# Minibinder design against NADH-quinone oxidoreductase subunit E

The target is NADH-quinone oxidoreductase subunit E from Eubacteriales.

Target sequence: MSEQERQTEEILSYYSTQKDRAEQSVIVQMLQELKEVNAVLTEELKSRAAQATGVSLSFIDLLIRTYPSLKKSACAHEITVCSGERCGRKKGAELIAQIRKELQIGKNNISCDGKYYLKVQNCLKQCRTSPNFMIDKKIYKNVRPEDIHSIFSQYGKK

Starting binder sequence: SELDEVYEALYEASEILKASGRYDSLEGRHLQDLMKHIIAVRKAGENADPAEYRFLVRMGERFLRRFRRNQ

Structure prediction before any mutation:
Amino acid sequence: MSEQERQTEEILSYYSTQKDRAEQSVIVQMLQELKEVNAVLTEELKSRAAQATGVSLSFIDLLIRTYPSLKKSACAHEITVCSGERCGRKKGAELIAQIRKELQIGKNNISCDGKYYLKVQNCLKQCRTSPNFMIDKKIYKNVRPEDIHSIFSQYGKK
Amino acid sequence: SELDEVYEALYEASEILKASGRYDSLEGRHLQDLMKHIIAVRKAGENADPAEYRFLVRMGERFLRRFRRNQ
């Protein structure tokens, strides 16, 4: 069992035993804790949260829509990669694949160390330097797959 | 100890929340409840449940990561 799953179980167990587990403020705190460990509140996590607190899944969804702090990813860094047809889609796809390999990014688009969230979106107005990607606000232009290891090795030292 | 280090950081966060008028917010209430639990575990000393100790350290660390990210 991974450390991430172990901490998730600890959070769910703790909150499931609270007398006030179904109170809105308590559920929001639990969701913040779950997001801090898992970076995003997946459908699976939302279902487990509903079960632990005894409220409906639709109520969990309502809370997530209501509180801005629950909508944002909790990853320390966000990677944005262009995948639009006009941005050299094959080169963008190769870049995405190399980034996923380098950081061991899983189905939830989160790196294995939990530090990075991968966001893929259509690129507009930057096709001349494709393939491009950003880490947070820093843009990397004309990126080759072989550059990926060097870029993340330097960035990971922070 | 790890719990003492976490508590000191939480105390500093509480002073920031007081100075900015956010001590009675949802975040401030969460912090106050967390600090109360830590105090109770510290008073238990050697009788403290080790699992509860570890959970509170982690809960505090998660709170501090969120707090620092939002400052």
């Amino acid at each position: 069992m991974s450390e991430q799953e172990r901490q998730t179980e600890e959070i769910l167990s703790y909150y499931s035993t609270q007398k006030d587990r179904a109170e809105q403020s308590v559920i929001v705190q639990m969701l913040q804790e779950l997001k801090e460990v898992n970076a995003v509140l997946t459908e699976e996590l939302k279902s487990r949260a509903a079960q632990a607190t005894g409220v409906s899944l639709s109520f969990i969804d309502l809370l997530i829509r209501t509180y801005p702090s629950l909508k944002k990813s909790a990853c320390a860094h966000e990677i944005t990669v262009c995948s639009g047809e006009r941005c050299g889609r094959k080169k963008g796809a190769e870049l995405i694949a190399q980034i996923r390999k380098e950081l061991q990014i899983g189905k939830n688009n989160i790196s294995c160390d939990g530090k990075y969230y991968l966001k893929v979106q259509n690129c507009l107005k930057q096709c001349r330097t494709s393939p491009n990607f950003m880490i947070d606000k820093k843009i990397y232009k004309n990126v080759r797959p072989e550059d990926i290891h060097s870029i993340f090795s330097q960035y990971g030292k922070k | 100890s790890e719990l003492d280090e976490v508590y000191e950081a939480l105390y500093e966060a509480s002073e920031i929340l007081k100075a900015s008028g956010r001590y009675d917010s949802l975040e401030g209430r969460h912090l106050q409840d967390l600090m109360k639990h830590i105090i109770a575990v510290r008073k238990a000393g050697e009788n403290a449940d080790p699992a509860e100790y570890r959970f509170l350290v982690r809960m505090g660390e998660r709170f501090l990561r969120r707090f620092r990210r939002n400052q």

All structures and changes in binding described here are computed predictions, not measurements.

## Helix 3 and the target's glutamates

The starting design is the first baseline, and each variant is built on the current baseline and compared with it. R58M+R69K changes two helix 3 arginines: binder R58 forms salt bridges with target E3 and E10, and binder R69 with target E36. The variant is predicted to associate far less readily than the baseline, and it has no reliable bound structure. Methionine removes a charge and lysine offers fewer hydrogen bonds than arginine, so either swap could be responsible.

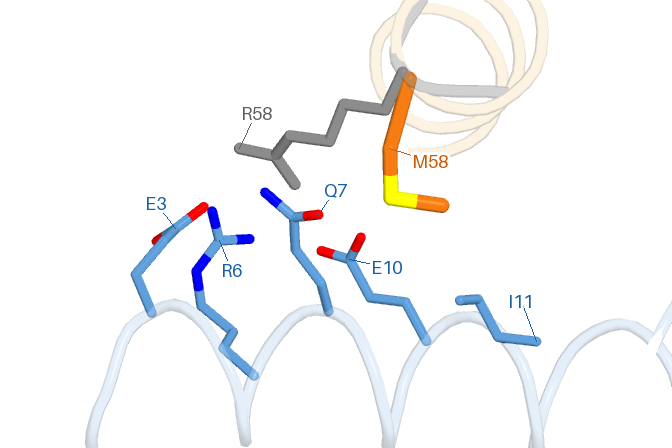
R58M, laid onto the baseline's pose near target E3 and E10, with the old side chain gray, the new one orange and target residues blue. Each close-up shows one of several predicted models, with close polar atoms joined by dashes; the text goes by what most predictions agree on, which may be fewer bonds.

In R29M+R66K, binder R29 has no lasting target contact, while binder R66 lies against target Q32 and pairs with E33. The computed verdict is strongly destabilizing for binding. The variant cannot be placed on the target with confidence. Lysine may be a poor substitute beside target E33, though an effect of R29M cannot be excluded.

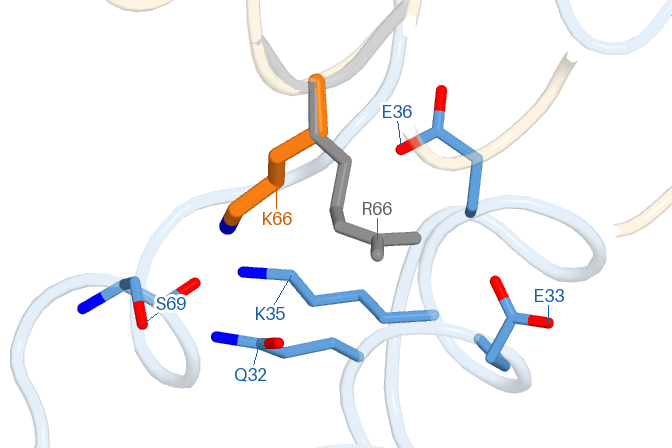
R66K, laid onto the baseline's pose near target Q32, E33 and E36.

M59A shortens a helix 3 methionine that only grazes target Y15 and E33. Once it is introduced, the modelled interaction strengthens greatly, and this variant becomes the baseline. Binder A59 still brushes target E33, and binder D33 gains a hydrogen bond to target Q29. Removing bulk may let the neighbouring side chains settle better against the target.

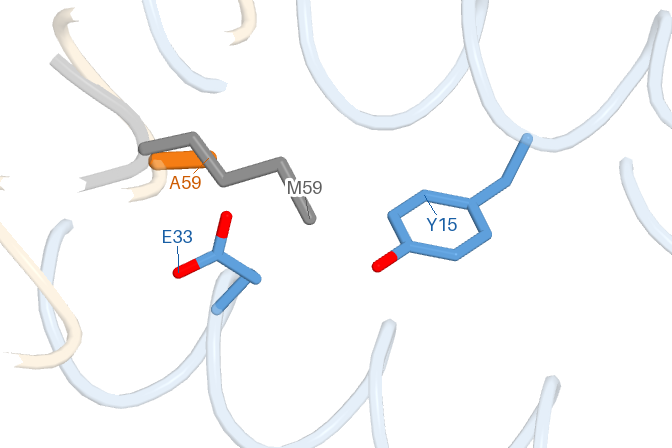
M59A beside target Y15 and E33.

## Contacts along helices 2 and 3

R29K+H37K alters helix 2, where binder R29 lightly touches target Q29 and binder H37 now only skims target Y14 and Q18. Predicted affinity rises above the baseline, and both swaps are carried forward. Binder K29 has no stable contact, K37 skims the same residues as the histidine did, and binder R58 loses its salt bridge to target E3. These contacts do not explain the gain.

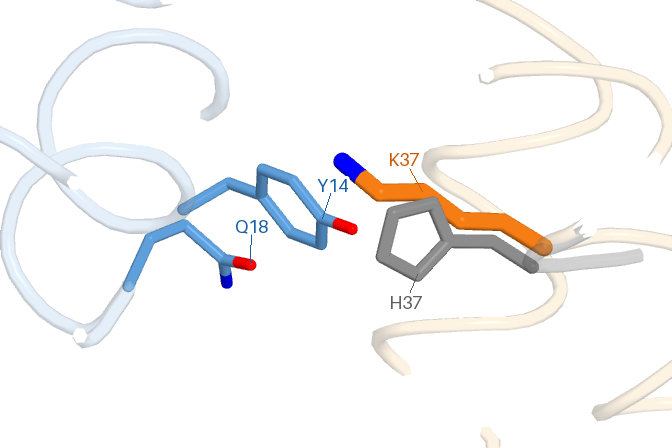
H37K beside target Y14 and Q18.

R69Y replaces an arginine that pairs with target E36 and rests against target A74. With it in the sequence, affinity is expected to be much lower. The tyrosine makes no lasting contact, which suggests that an uncharged ring cannot make up for the lost salt bridge.

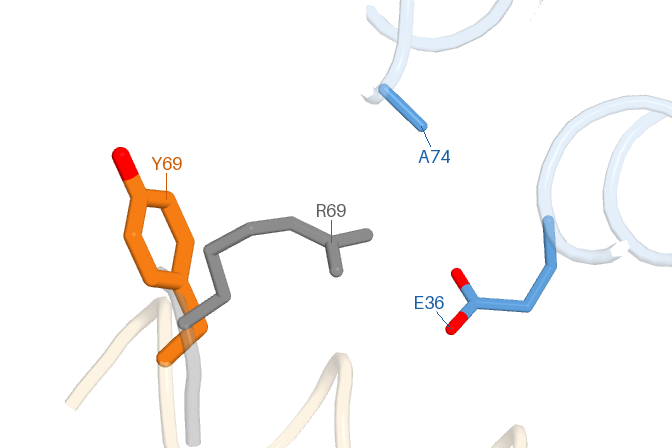
R69Y with target E36 and A74.

K37R+R62L changes binder K37, in light contact with target Y14 and Q18, and binder R62, which hydrogen-bonds to target Q7, lies against I11, E33 and E36, and forms a salt bridge with E33. The variant is predicted to associate much less readily than the baseline. No dependable pose emerges. Leucine can supply neither the charge nor the hydrogen bond, a plausible cause that this pair of swaps does not isolate.

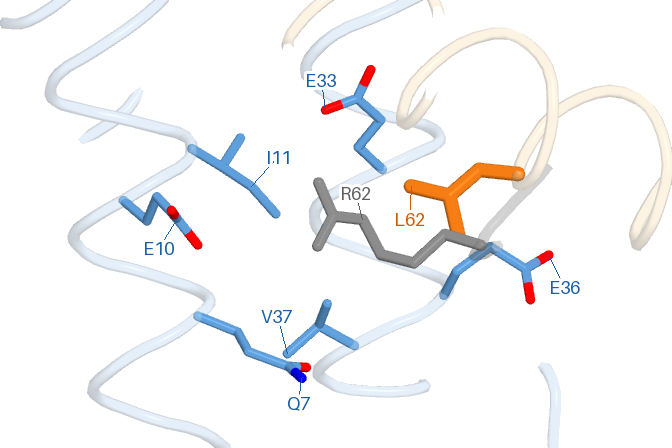
R62L among target Q7, I11, E33 and E36.

R58Y+R62F puts aromatic rings in place of binder R58, paired with target E10, and binder R62, paired with target E33 and touching Q7, I11 and E36. The predicted effect on binding is severely destabilizing, and the bound arrangement is uncertain. Bulky, neutral rings probably suit these glutamates poorly compared with flexible, positive side chains.

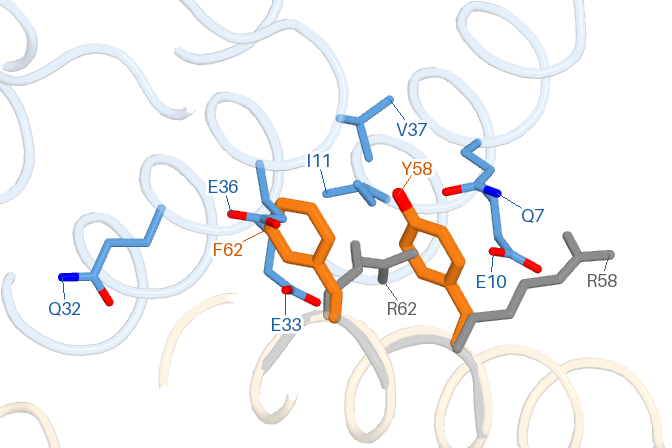
R58Y+R62F, laid onto the baseline's pose near target E10, I11, E33 and E36.

## Helix 2 and the area around target Y14

L31V trims a helix 2 leucine that has no persistent contact with the target. With the swap introduced, the modelled interaction stays about the same, and the baseline is retained. The valine also stays clear of the target. Binder R66 picks up packing against target Q32, without evident benefit.

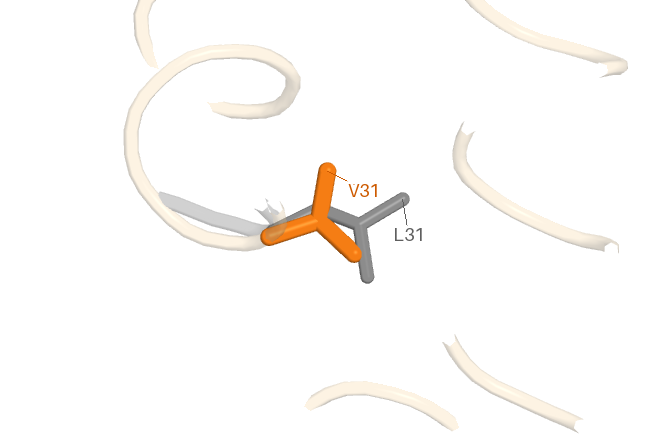
L31V, with no target residue near enough to draw.

K37Y replaces the lysine that brushes target Y14 and Q18. The variant's predicted affinity sinks far below the baseline. The tyrosine grazes target Q29 instead, while binder R66 loses its salt bridge to target E33 and its packing against E36. The ring may shift how the binder sits, disturbing contacts on the other helix.

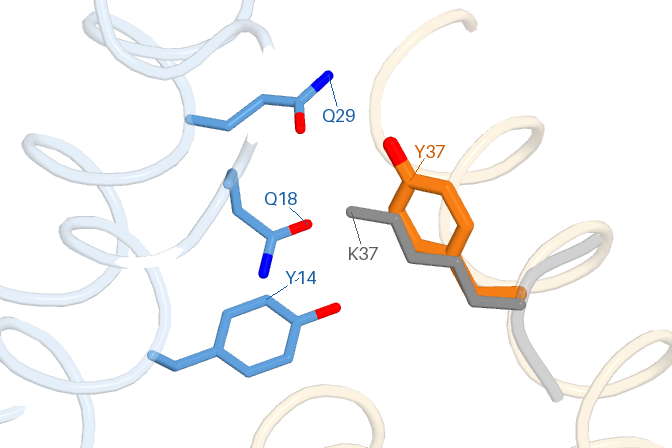
K37Y with target Y14, Q18 and Q29.

K36R changes a helix 2 lysine that has no regular partner on the target. Once it is in the sequence, expected affinity is essentially unchanged, and the swap is not kept. The arginine finds no partner either, consistent with an exchange that preserves charge outside the contact surface.

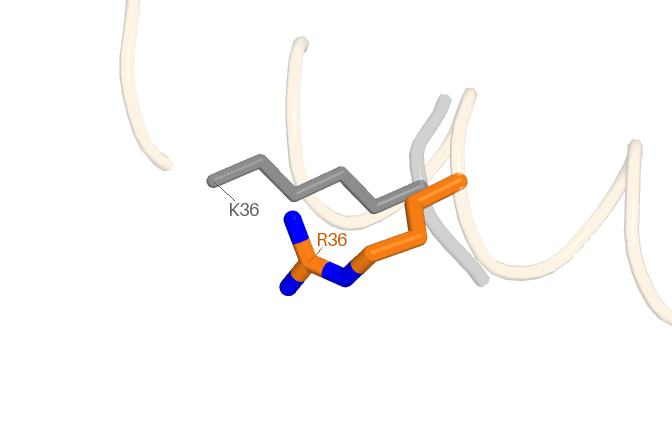
K36R, with no target residue close enough to show.

K37R+F55Y alters binder K37, loosely touching target Y14 and Q18, and binder F55, which sits against target E10, I11 and Y14. The variant is predicted to associate far less readily than the baseline. Binder R37 hydrogen-bonds to target Y14 and Q18, and binder Y55 keeps the ring's packing while adding a hydrogen bond to target E33. Binder R62 gains a salt bridge to target E10 but stops packing against E33, and binder R54 and R66 lose their salt bridges to target E10 and E33, respectively. The added hydroxyl may compete with the arginines for that E33, though neither swap is tested alone. New hydrogen bonds need not pay for the contacts lost with them.

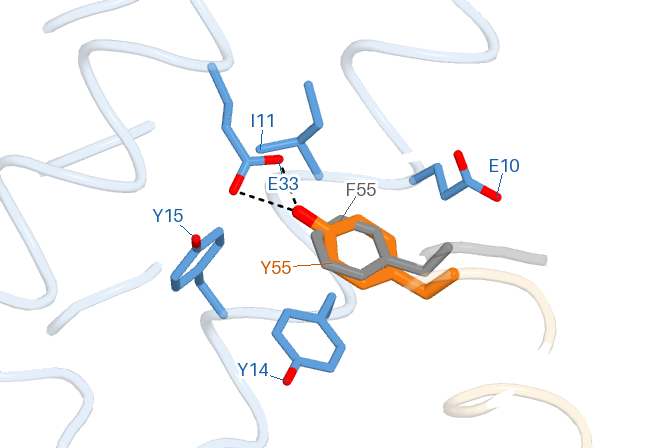
F55Y among target E10, I11, Y14, Y15 and E33.

## The area around target E10, E33 and E36

In R54I+R65K, binder R54 starts out paired with target E10, and binder R65 both rests against and pairs with target E36. The computed verdict is destabilizing for binding. Binder I54 makes no lasting contact, and K65 keeps the salt bridge but not the packing. Either loss could account for the decline.

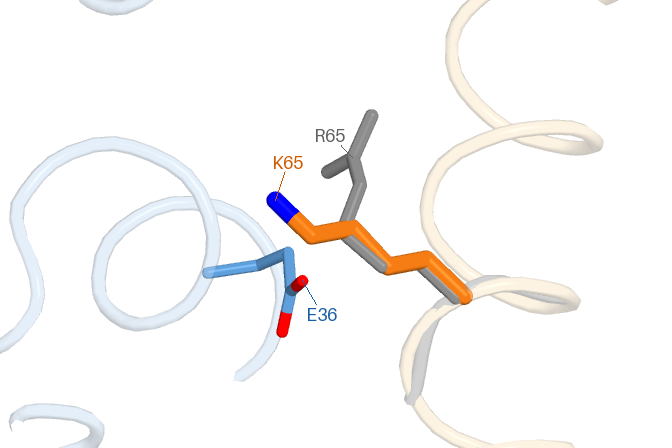
R65K beside target E36.

R58Q+R66E replaces binder R58, paired with target E10, and binder R66, which pairs with target E33 and lies against E36. Once these swaps are introduced, the modelled interaction weakens sharply. Both salt bridges disappear, although binder E66 still touches target E36. Elsewhere, binder H30 moves from target Q29 to E33, binder R54 lets go of target E10, and binder E52 gains a hydrogen bond to target Y14. A negative charge among the target's glutamates may drive this rearrangement.

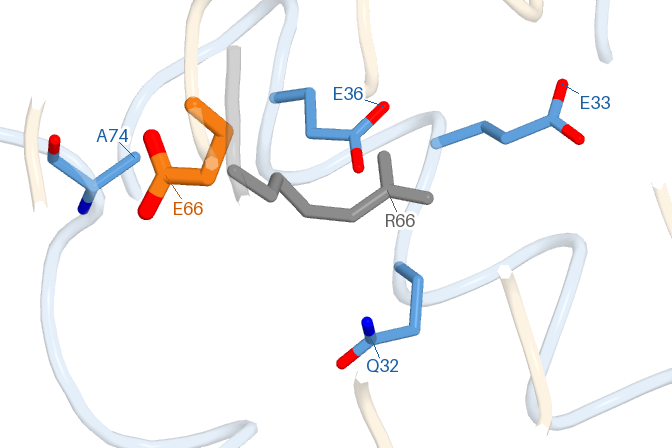
R66E with target Q32, E33 and E36.

R62K changes only the arginine that pairs with target E33, hydrogen-bonds to Q7 and contacts I11 and E36. Predicted affinity falls far below the baseline, and no trustworthy pose is found. Since lysine keeps the positive charge, this site probably depends on arginine's reach and its flat guanidinium group, which can hydrogen-bond in several directions.

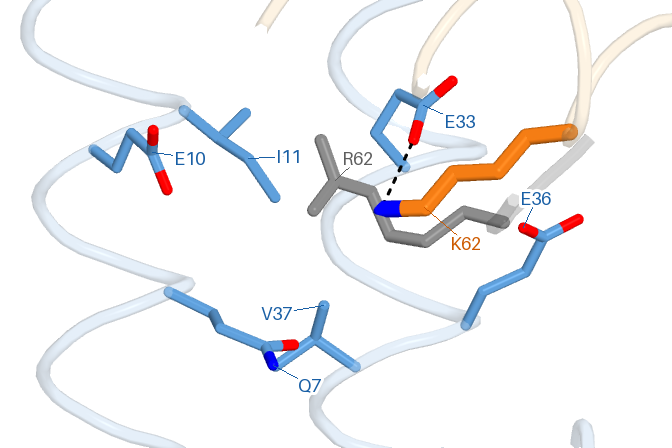
R62K among target Q7, I11, E33 and E36.

H30E+R62E puts glutamate at binder H30, which leans on target Q29, and at the same R62. With both in the sequence, affinity is expected to be much lower. The binder's placement is unresolved, but repulsion from target E33 and E36 is a likely contributor, on top of losing the arginine's contacts.

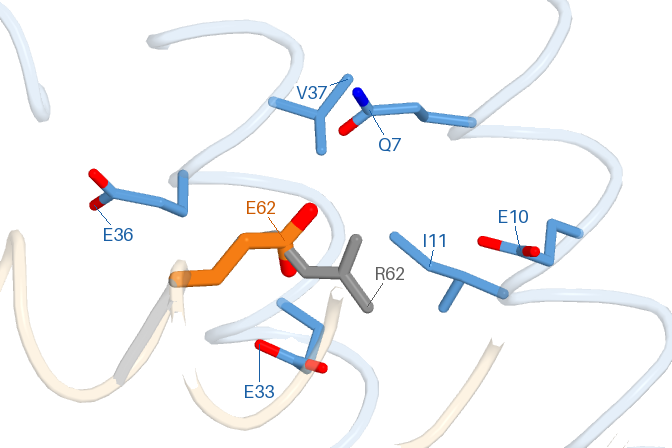
R62E, laid onto the baseline's pose near target E10, E33 and E36.

## The loop, helix 2 and the area around target S25 and Q29

D24R+Q32R changes binder D24, in a loop, and binder Q32, in helix 2, neither of which holds a target contact. The variant is predicted to associate more readily than the baseline and takes its place. Neither arginine makes a lasting contact, but binder L26 and K29 gain packing against target S25, and binder K37 gains a hydrogen bond to target Q18. A more positive binder may be better attracted to this acidic surface, though the share of each swap is unknown.

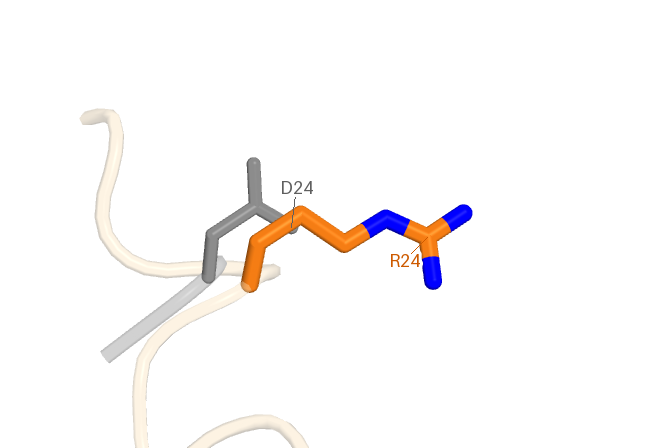
D24R, with no target residue within drawing range.

K29P+R66V replaces binder K29, now against target S25, and binder R66, which touches target Q32 and E36 and pairs with E33. The prediction is a large destabilization of binding, with no well-defined complex. Proline may disrupt helix 2, and valine cannot form a salt bridge, so both are plausible causes.

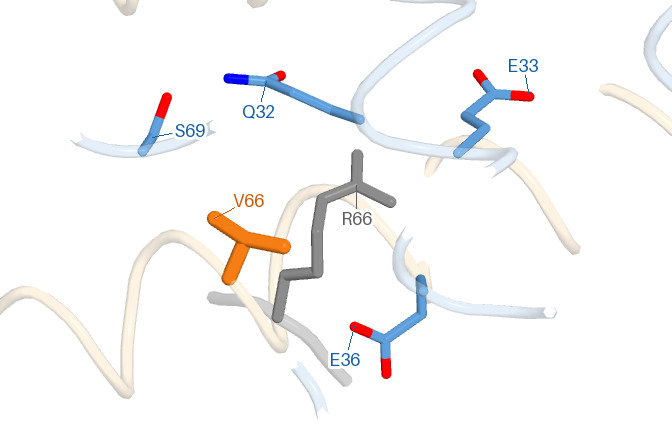
R66V with target Q32, E33 and E36.

H30Q+R58Q alters binder H30, resting on target Q29, and binder R58, which pairs with target E10 but lies near the like charge of target R6. With these swaps introduced, the modelled interaction weakens greatly. Binder Q30 keeps its packing and adds a hydrogen bond to target Q32, while binder Q58 only brushes target R6 and E10. Binder D33 loses its hydrogen bond to target Q29, and binder E52 its packing against target Y14. Together with the missing salt bridge, these losses seem to outweigh any relief from repulsion.

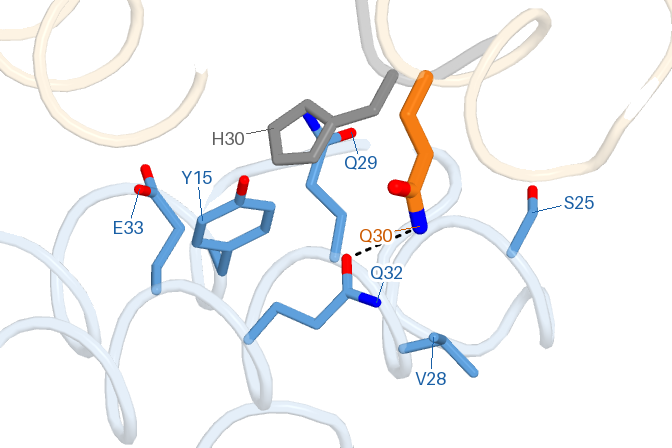
H30Q near target Q29, Q32 and E33.

## The whole interface

The best design overall is D24R+R29K+Q32R+H37K+M59A. It is predicted to bind far better than the starting design, and its interface is modelled with confidence.

Final binder sequence: SELDEVYEALYEASEILKASGRYRSLEGKHLRDLMKKIIAVRKAGENADPAEYRFLVRAGERFLRRFRRNQ

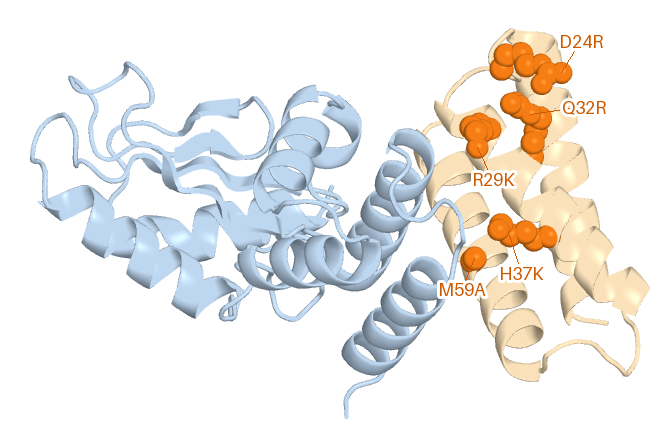
The final complex, with the target pale blue, the binder pale orange and the side chains that differ from the start as orange spheres.

The predictions favor a row of helix 3 arginines facing the target's glutamates: binder R58 at target E10, binder R62 and R66 at target E33, and binder R65 and R69 at target E36. Single swaps support binder R69 and especially R62, where even lysine falls well short. The evidence for the other arginines comes from paired swaps.

Beside this row, the favored design keeps the hydrophobic ring of binder F55 against target E10, I11, Y14 and Y15, with binder E52 also touching that Y14, and has a small side chain at binder position 59. On helix 2, hydrophobic L26 covers target S25, V28 and Y67, binder K29 rests on target S25, the polar binder residues H30 and D33 meet target Q29, and binder K37 hydrogen-bonds to target Y14 and Q18. Arginines at binder positions 24 and 32 are favored as a pair, even without direct contacts.

The predictions argue against neutral, aromatic or acidic replacements in the arginine row, against assuming that lysine can stand in there, and against tyrosine at binder position 37. Tyrosine at binder position 55 and proline at 29 also warrant caution, although each appears only alongside another swap.